Biochemist: Which surface of HicA, the toxin of a clostridial toxin-antitoxin system, does this antibody Fv cover?

Structural biologist: A helix and the neighbouring strand and loops, rich in arginine and lysine. All the structures and binding outcomes here are predictions from modelled interfaces, not measurements.

Biochemist: The target is: MSNLPHITGPELIRALQRLGFYVARRKGSHNFLPHVEDPTRVAVVATHNGETIPPGTLTAILRTAKITVEELRKYI

The starting Fv is: VH: QITLKESGPTLVKPTQTLTLTCTVSGFSLTDYNVHWIRQPPGKALEWLGVIYGAGYARYNAAFMSRLTITKDNSKNQVVLTMNNMDPVDTATYYCARSELQQLYFDYWGQGTLVTVSS VL: DIQMTQSPSSLSASVGDRVTITCKASQDIDDGLAWYQQKPGKAPKLLIYDASTRFTGVPDRFSGSGYGTDFTFTISSLQPEDIATYFCQQTYPVDATFGQGTKLEIK

In silico complex, binder last:
């Protein structure tokens, strides 16, 4: 596995917001974050207080958001 | 104590540009989103746009050709600029905040009435 | 845009009465609804978010319910200080839209 950060849903959302994503809607615990300039970039992040995002889930989120791990680390 | 306060002109003429400033206290503009919302007399509130903690802005599509929202984090100020004002834009203008992951407005400014007339 | 239709537009009630206000969304918004109180010449105050969660410091007499398109706001026992206009807001898509408000008066 690559060097994925150990972060929670809220921490990931904050980092994504710094990368130009915004919370467009919520459905249950899931937050839908499109990018302000490129709507094909979307993150879907579940928020569960205190719980670290599973590595496989984080990898999938980064892939659909089109963000590298290096880009994410700049804002953690 | 969390506060937001709108300031700027109360009377503008048609075609002029409106500039309003929201001065905040009790929180950091990097940790919260700030929105502009207006209420025409006797009508429902209208959301105008947002500036995010990270500095990106989004606008209501109905207004986006005329709106700019900017901020200065160090001065605790958020600025609304609205071009080409018309009498229909007469309204009370509010700034309000939301948490970064929330879509409701937990604290509002007192509002400022802007009248657009000749 | 999601339209919010609020009813009634005005309401008169006595102190101690149970007051009910409804809000209907033009499309499914799950629990993405907030309720606000606004007194004349004052800033709006958040009362309820996520359809049913009271904001910090809001008295127990204020409650909300609903899911999907139909939402209800209730004051269980009206107090004199509850005279205000109440309005809903959809919080589901970020481009907020608001109900037109319900003006609440004491008989």
């Amino acid at each position: 596995m690559s060097n994925l950060p150990h972060i929670t849903g809220p921490e990931l959302i904050r980092a994504l917001q710094r990368l130009g994503f915004y919370v467009a809607r919520r459905k249950g615990s899931h937050n839908f974050l499109p990018h302000v300039e490129d709507p094909t970039r979307v993150a879907v992040v579940a928020t569960h207080n205190g719980e670290t995002i599973p590595p496989g889930t984080l990898t999938a989120i980064l892939r659909t958001a089109k963000i590298t791990v290096e880009e994410l680390r700049k804002y953690i | 104590q969390i506060t937001l306060k709108e300031s700027g002109p109360t009377l503008v003429k048609p075609t002029q540009t409106l500039t309003l400033t929201c001065t905040v206290s009790g929180f950091s503009l990097t940790d919260y989103n700030v929105h502009w919302i207006r209420q025409p007399p006797g009508k429902a509130l209208e959301w105008l746009g947002v500036i995010y903690g990270a500095g990106y802005a989004r606008y209501n599509a109905a207004f986006m050709s005329r709106l700019t929202i900017t901020k200065d984090n160090s001065k605790n100020q958020v600025v609304l600029t609205m071009n080409n004002m018309d009498p229909v834009d007469t309204a009370t203008y509010y700034c309000a905040r939301s948490e970064l992951q929330q879509l409701y407005f937990d604290y509002w400014g007192q509002g400022t009435l802007v009248t657009v007339s000749s | 845009d999601i339209q919010m239709t609020q009813s009634p537009s005005s309401l008169s009630a006595s102190v101690g009465d149970r007051v009910t206000i409804t809000c209907k969304a033009s499309q499914d918004i799950d629990d993405g609804l907030a309720w606000y109180q606004q007194k004349p010449g004052k800033a709006p105050k958040l009362l309820i978010y996520d359809a049913s969660t009271r904001f910090t410091g809001v008295p127990d007499r204020f409650s909300g319910s609903g899911y999907g398109t139909d939402f209800t706001f209730t004051i269980s026992s009206l107090q004199p200080e509850d005279i205000a206009t109440y309005f809903c807001q959809q919080t589901y898509p970020v481009d907020a839209t608001f109900g037109q408000g319900t003006k609440l008066e004491i008989k």

HC and LC mark the antibody's heavy and light chains, each numbered sequentially; residues without a chain label belong to HicA.

LC Y92, in CDR-L3, lies against R25, R26 and K27. Does the LC Y92->E variant lose affinity?

Structural biologist: No, predicted affinity is preserved. Glutamate gives up K27 but keeps the other contacts and hydrogen-bonds to the R26 backbone, perhaps an even trade. Only improvements are carried forward, so the starting design remains the parent.

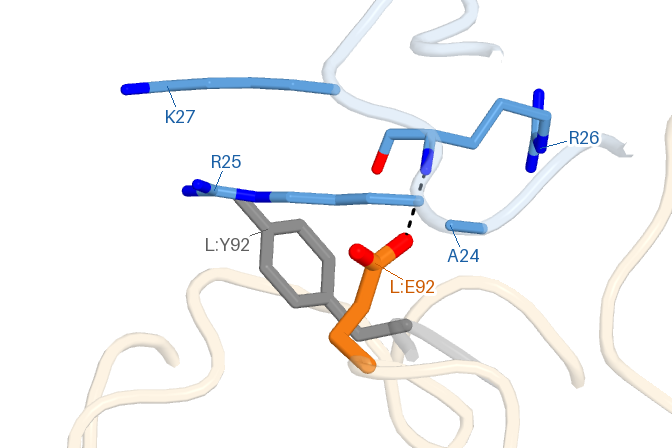
LC Y92->E beside A24, R25, R26 and K27, with the old side chain gray, the new one orange and target residues blue. In every panel, a dashed line is a polar contact in that particular model; some don't hold up in repeat predictions, and the text doesn't count them.

Biochemist: HC Q101, in CDR-H3, rests on I13. Would HC Q101->D make a poorer binder?

Structural biologist: No, it is predicted to be about as good. The shorter aspartate only grazes I13, Q17, V23 and R26, suggesting that glutamine's packing adds little.

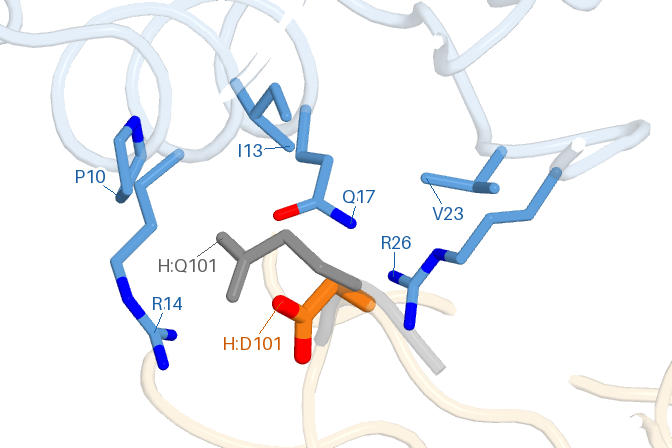
HC Q101->D among P10, I13, R14, Q17, V23 and R26.

Biochemist: HC Y52, in CDR-H2, leans on Y22. Can HC Y52->G together with HC Q101->D out-bind the parent?

Structural biologist: No, it falls short in the prediction, and there is no reliable pose to inspect. Losing the ring may be responsible, since the aspartate alone is tolerated, but the glycine is not tested separately.

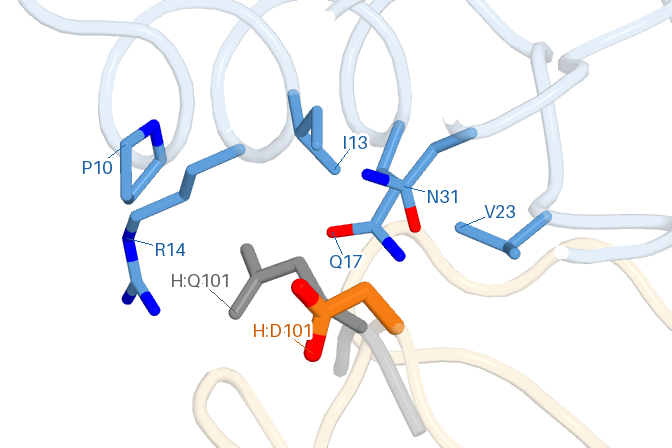
HC Q101->D, with the variant laid onto the earlier design's pose, near P10, I13, R14, Q17, V23 and N31.

Biochemist: LC V94 touches Y22 and A24, with a backbone-to-backbone hydrogen bond to the latter. Is complex formation favoured or disfavoured by LC V94->I?

Structural biologist: Neither, as modelled. Isoleucine loses Y22 but retains the A24 packing and the backbone bond, which needs no particular side chain.

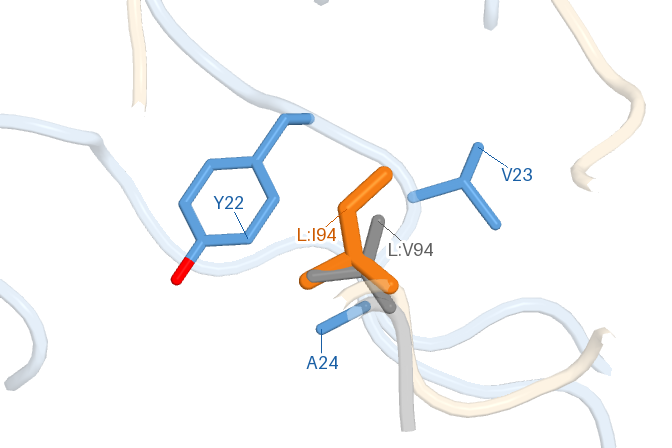
LC V94->I beside Y22, V23 and A24.

Biochemist: HC L103, in CDR-H3, sits against R25. Does the HC L103->I variant bind less or more avidly than the parent?

Structural biologist: Less avidly, by prediction. No dependable pose emerges, so contacts cannot explain it. Branching closer to the backbone might fit this loop poorly.

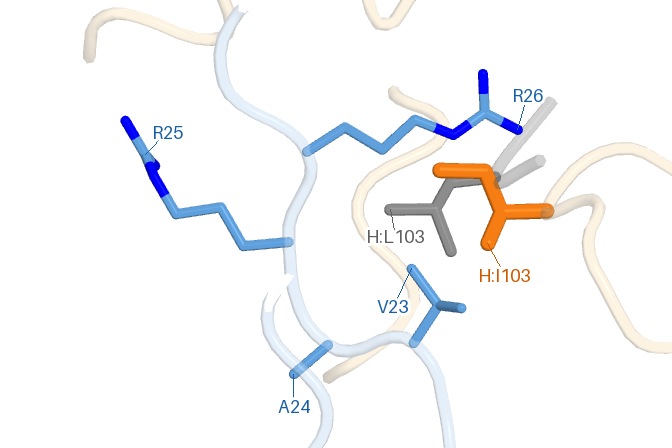
HC L103->I near V23, A24, R25 and R26.

Biochemist: Should HC Y52->R, replacing the ring against Y22, be considered a gain-of-binding variant?

Structural biologist: No, it is expected to lose binding. Its placement is uncertain, so I can only guess that arginine is a poor substitute for the ring in this parent.

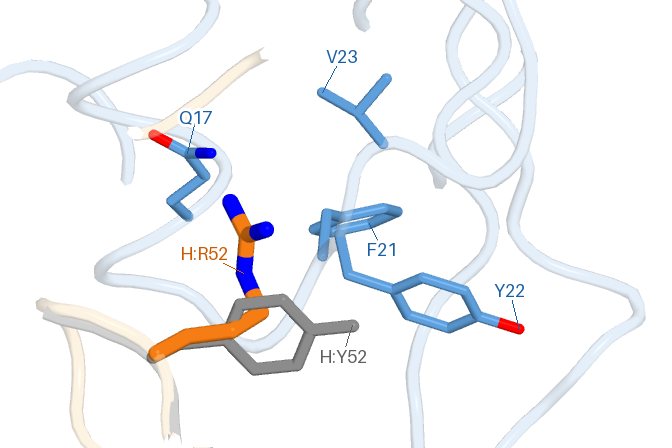
HC Y52->R, with the variant laid onto the earlier design's pose, near Q17, F21, Y22 and V23.

Biochemist: Next door, HC G53 has no consistent target contact. Does HC G53->F cost affinity?

Structural biologist: No, it brings a large predicted gain, and this variant becomes the parent. The ring packs against Q17 and R18 on the helix. Both polar side chains have hydrocarbon stems, and covering these probably explains the gain. It comes despite HC Y56 losing its V36 contact and LC D50 its salt bridge to R26.

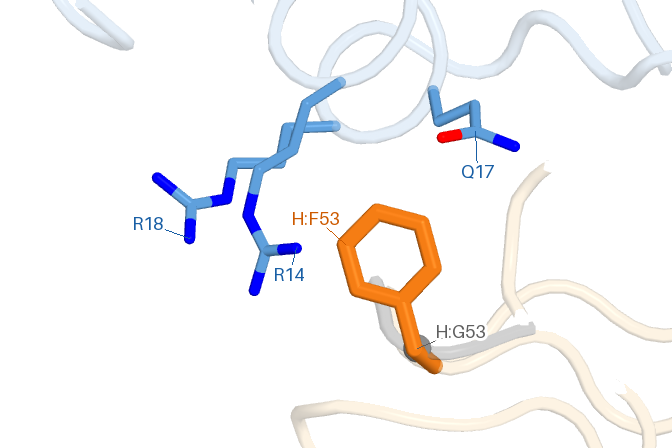
HC G53->F beside R14, Q17 and R18.

Biochemist: LC P93, in CDR-L3, just brushes A24. Suppose LC P93->T were present. Would the binder be poorer?

Structural biologist: No, it is predicted to be better, and threonine is carried forward. It only skims A24 and R25, but elsewhere the HC T30 backbone gains a hydrogen bond to R14, and HC Y56 bonds to the Q17 and F21 backbones. Some contacts go, including the bond from HC Q102 to R26. Removing proline's constraint may let the interface resettle.

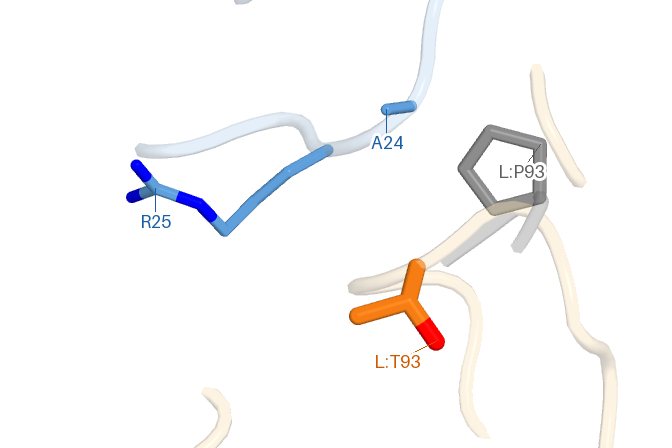
LC P93->T near A24 and R25, with the old binder laid onto the new pose.

Biochemist: HC Y52 still rests on Y22. Can the HC Y52->F variant out-bind this parent?

Structural biologist: No, the prediction is a tie. Phenylalanine keeps the Y22 contact, so the hydroxyl seems dispensable, although HC Y56 loses its bonds to the target backbone.

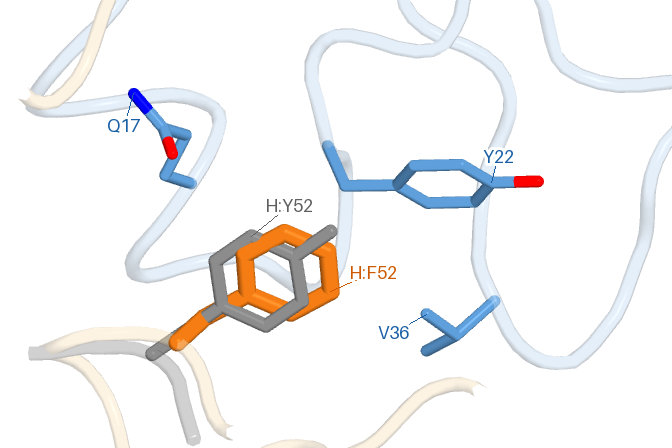
HC Y52->F near Q17, Y22 and V36.

Biochemist: Take HC Y52->R, at that Y22 contact, with LC T93->F, at the fringe of A24 and R25. Does the pair favour or disfavour complex formation?

Structural biologist: Neither; computed binding is about unchanged. Arginine lies on Y22 and phenylalanine on R25. LC Y92 gains a hydrogen bond to R25, while HC Y56 loses its backbone partners and HC Q101 leaves I13. Arginine may be tolerable now because HC F53 supports the loop, though the light chain differs too.

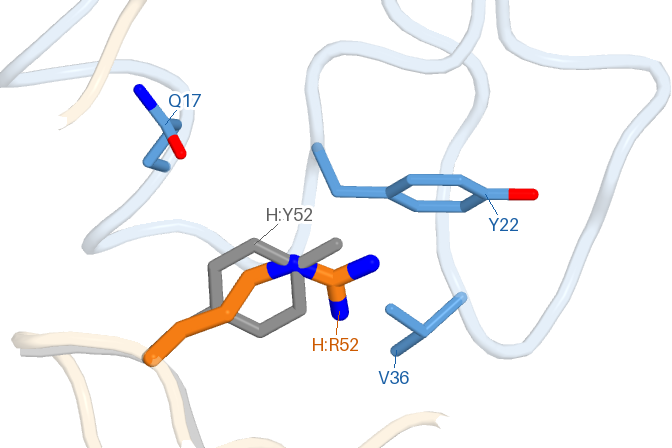
HC Y52->R near Q17, Y22 and V36.

Biochemist: In the first CDR of each chain, HC N33 grazes Q17 and LC D30 lies against K27. With HC N33->L and LC D30->Y, is binding less or more avid?

Structural biologist: About equally avid, as modelled. Leucine still hardly reaches Q17, and tyrosine takes over the K27 packing, so a negative charge seems optional there. HC L103 loses R26 and LC Y92 loses K27, without evident net cost.

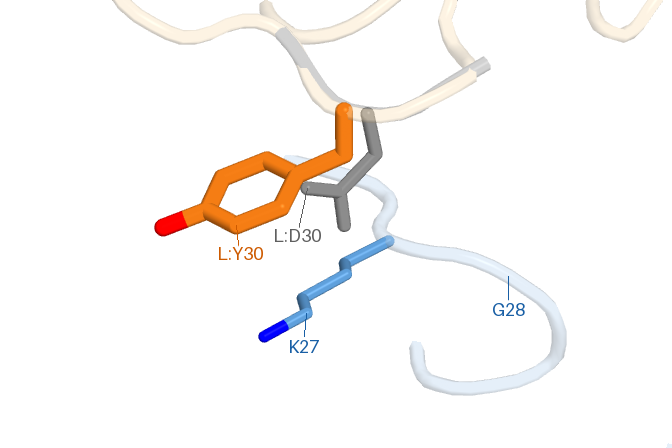
LC D30->Y beside K27 and G28.

Biochemist: HC Y52 contacts Y22, and HC F53 now covers R14, Q17 and R18. Does HC Y52->G with HC F53->I count as a gain-of-binding variant?

Structural biologist: Yes, it gains predicted binding and becomes the parent. Glycine makes no lasting contact, while isoleucine holds Q17 and R18. HC N33 now hydrogen-bonds to Q17, HC L100 packs against Q17, and HC Q102 regains R26, though HC Y56 loses its bonds to the backbone. Less bulk may let neighbouring loops close in, but neither substitution can take the credit alone.

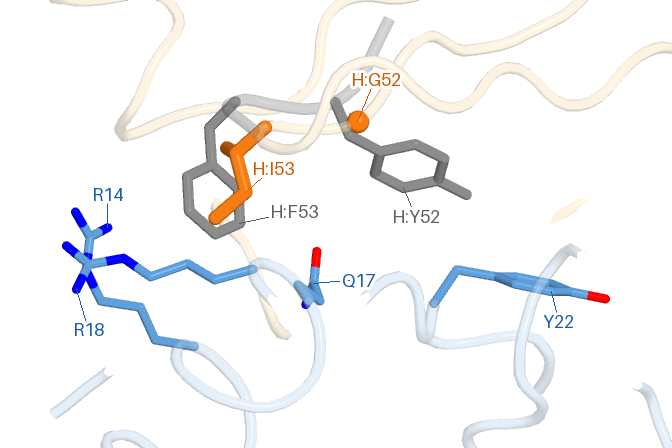
HC F53->I and HC Y52->G beside R14, Q17, R18 and Y22.

Biochemist: HC Y56 lies across the loop residues G20, V36 and E37, and HC Q102 bonds to R26. Does a variant with HC Y56->H and HC Q102->W lose affinity?

Structural biologist: No, computed affinity holds. Histidine keeps only V36, and tryptophan packs against R26 in place of the hydrogen bond. Aromatic rings pair well with arginine, which might offset the losses.

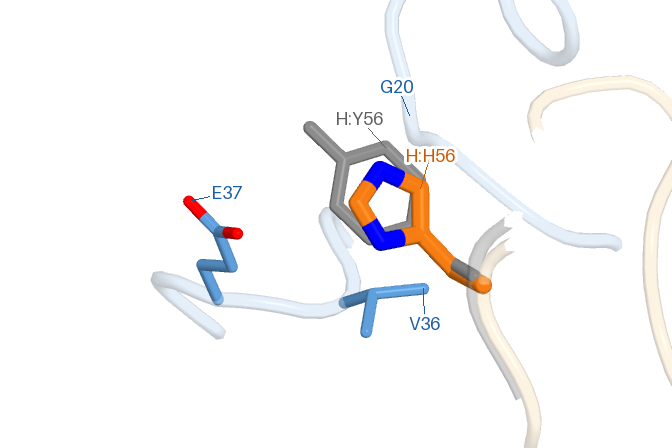
HC Y56->H beside G20, V36 and E37.

Biochemist: LC V94 now packs against A24 and bonds to its backbone. Would LC V94->M make the binder poorer?

Structural biologist: No, it is expected to be about as good. Methionine keeps both interactions and also reaches Y22, apparently to little benefit.

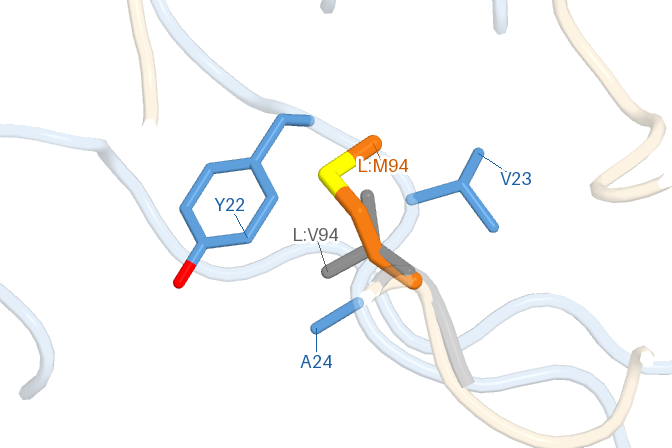
LC V94->M beside Y22, V23 and A24.

Biochemist: HC R58, in CDR-H2, both packs against and hydrogen-bonds to Y22. Can HC R58->K, with LC V94->S at the A24 contact, out-bind the parent?

Structural biologist: No, they tie in the prediction. Lysine lacks the hydrogen bond but touches Y22 and V36. Even the small serine retains both A24 interactions, suggesting that this position works mainly through its backbone.

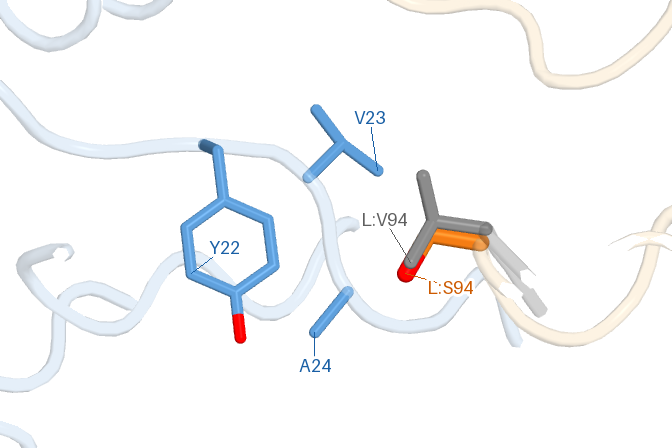
LC V94->S beside Y22, V23 and A24.

Biochemist: HC I53 covers Q17 and R18, while LC T93 skims A24 and R25. Is complex formation favoured or disfavoured by HC I53->N with LC T93->K?

Structural biologist: Strongly disfavoured, by prediction. Asparagine only brushes R14, Q17 and R18, and the bond from HC N33 to Q17 disappears. Lysine stays at the edge of A24 and R25. Lost hydrophobic packing is a plausible cause, but so is added positive charge near R25, and this pair cannot separate them.

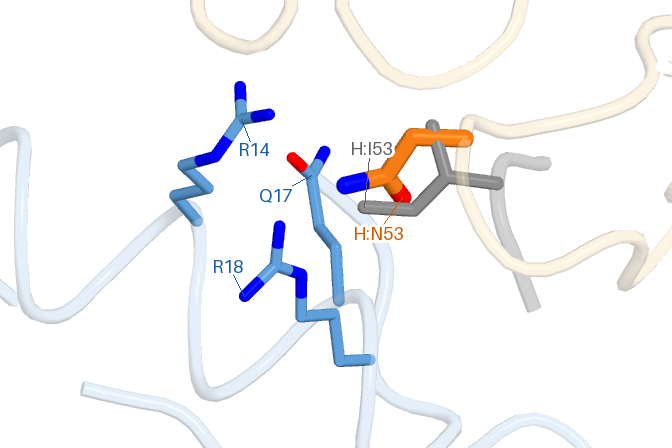
HC I53->N beside R14, Q17 and R18.

Biochemist: LC Y92 spans R25, R26 and K27, and its backbone pairs with that of R26. Should LC Y92->K be considered a gain of binding?

Structural biologist: No, the predicted effect is neutral. Lysine keeps the R26 packing and backbone pairing and adds a hydrogen bond to that backbone, while HC R58 picks up V36. These may balance the lost ring and the like charge near K27.

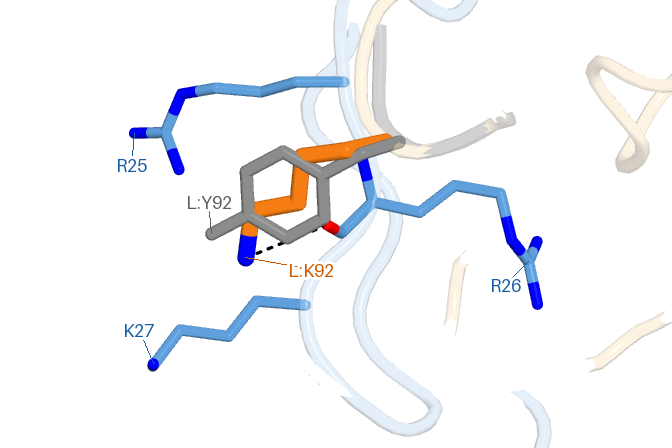
LC Y92->K beside R25, R26 and K27.

Biochemist: Which design is best overall?

Structural biologist: The one carrying HC Y52->G, HC G53->I and LC P93->T relative to the start. It is predicted to bind far better, with a confidently modelled interface.

Its sequence is: VH: QITLKESGPTLVKPTQTLTLTCTVSGFSLTDYNVHWIRQPPGKALEWLGVIGIAGYARYNAAFMSRLTITKDNSKNQVVLTMNNMDPVDTATYYCARSELQQLYFDYWGQGTLVTVSS VL: DIQMTQSPSSLSASVGDRVTITCKASQDIDDGLAWYQQKPGKAPKLLIYDASTRFTGVPDRFSGSGYGTDFTFTISSLQPEDIATYFCQQTYTVDATFGQGTKLEIK

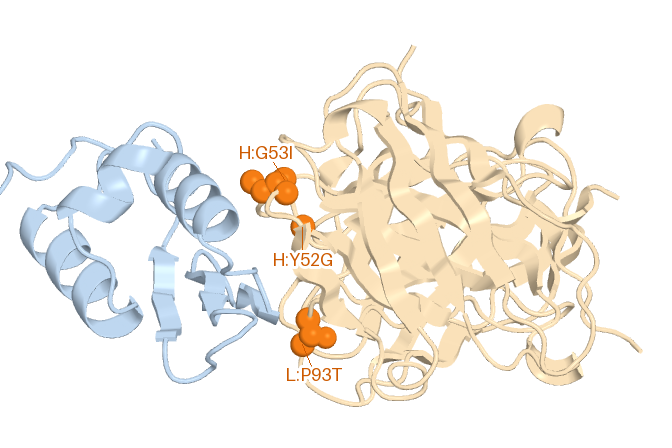
The whole final complex, with the target pale blue, the binder pale orange and side chains that differ from the start as orange spheres.

Biochemist: What does this target want from a binder?

Structural biologist: The predictions favour a hydrophobic side chain at HC position 53 over Q17 and R18: phenylalanine or, better, isoleucine with glycine before it. Around that helix, the best design has HC D31 salt-bridged to R14, HC N33 hydrogen-bonded to Q17 and HC L100 packed against R14 and Q17, though their individual contributions are untested.

Along the strand, they favour leucine at HC position 103, threonine over proline at LC position 93, and backbone hydrogen bonds from LC positions 92 and 94 to R26 and A24. Those last two positions accept varied side chains, and simply adding acidic residues brings no predicted gain, despite the basic surface.

They argue against isoleucine at HC position 103, against removing the ring at HC position 52 while its neighbour at 53 is still glycine, and most strongly against combining a polar asparagine at HC position 53 with lysine at LC position 93.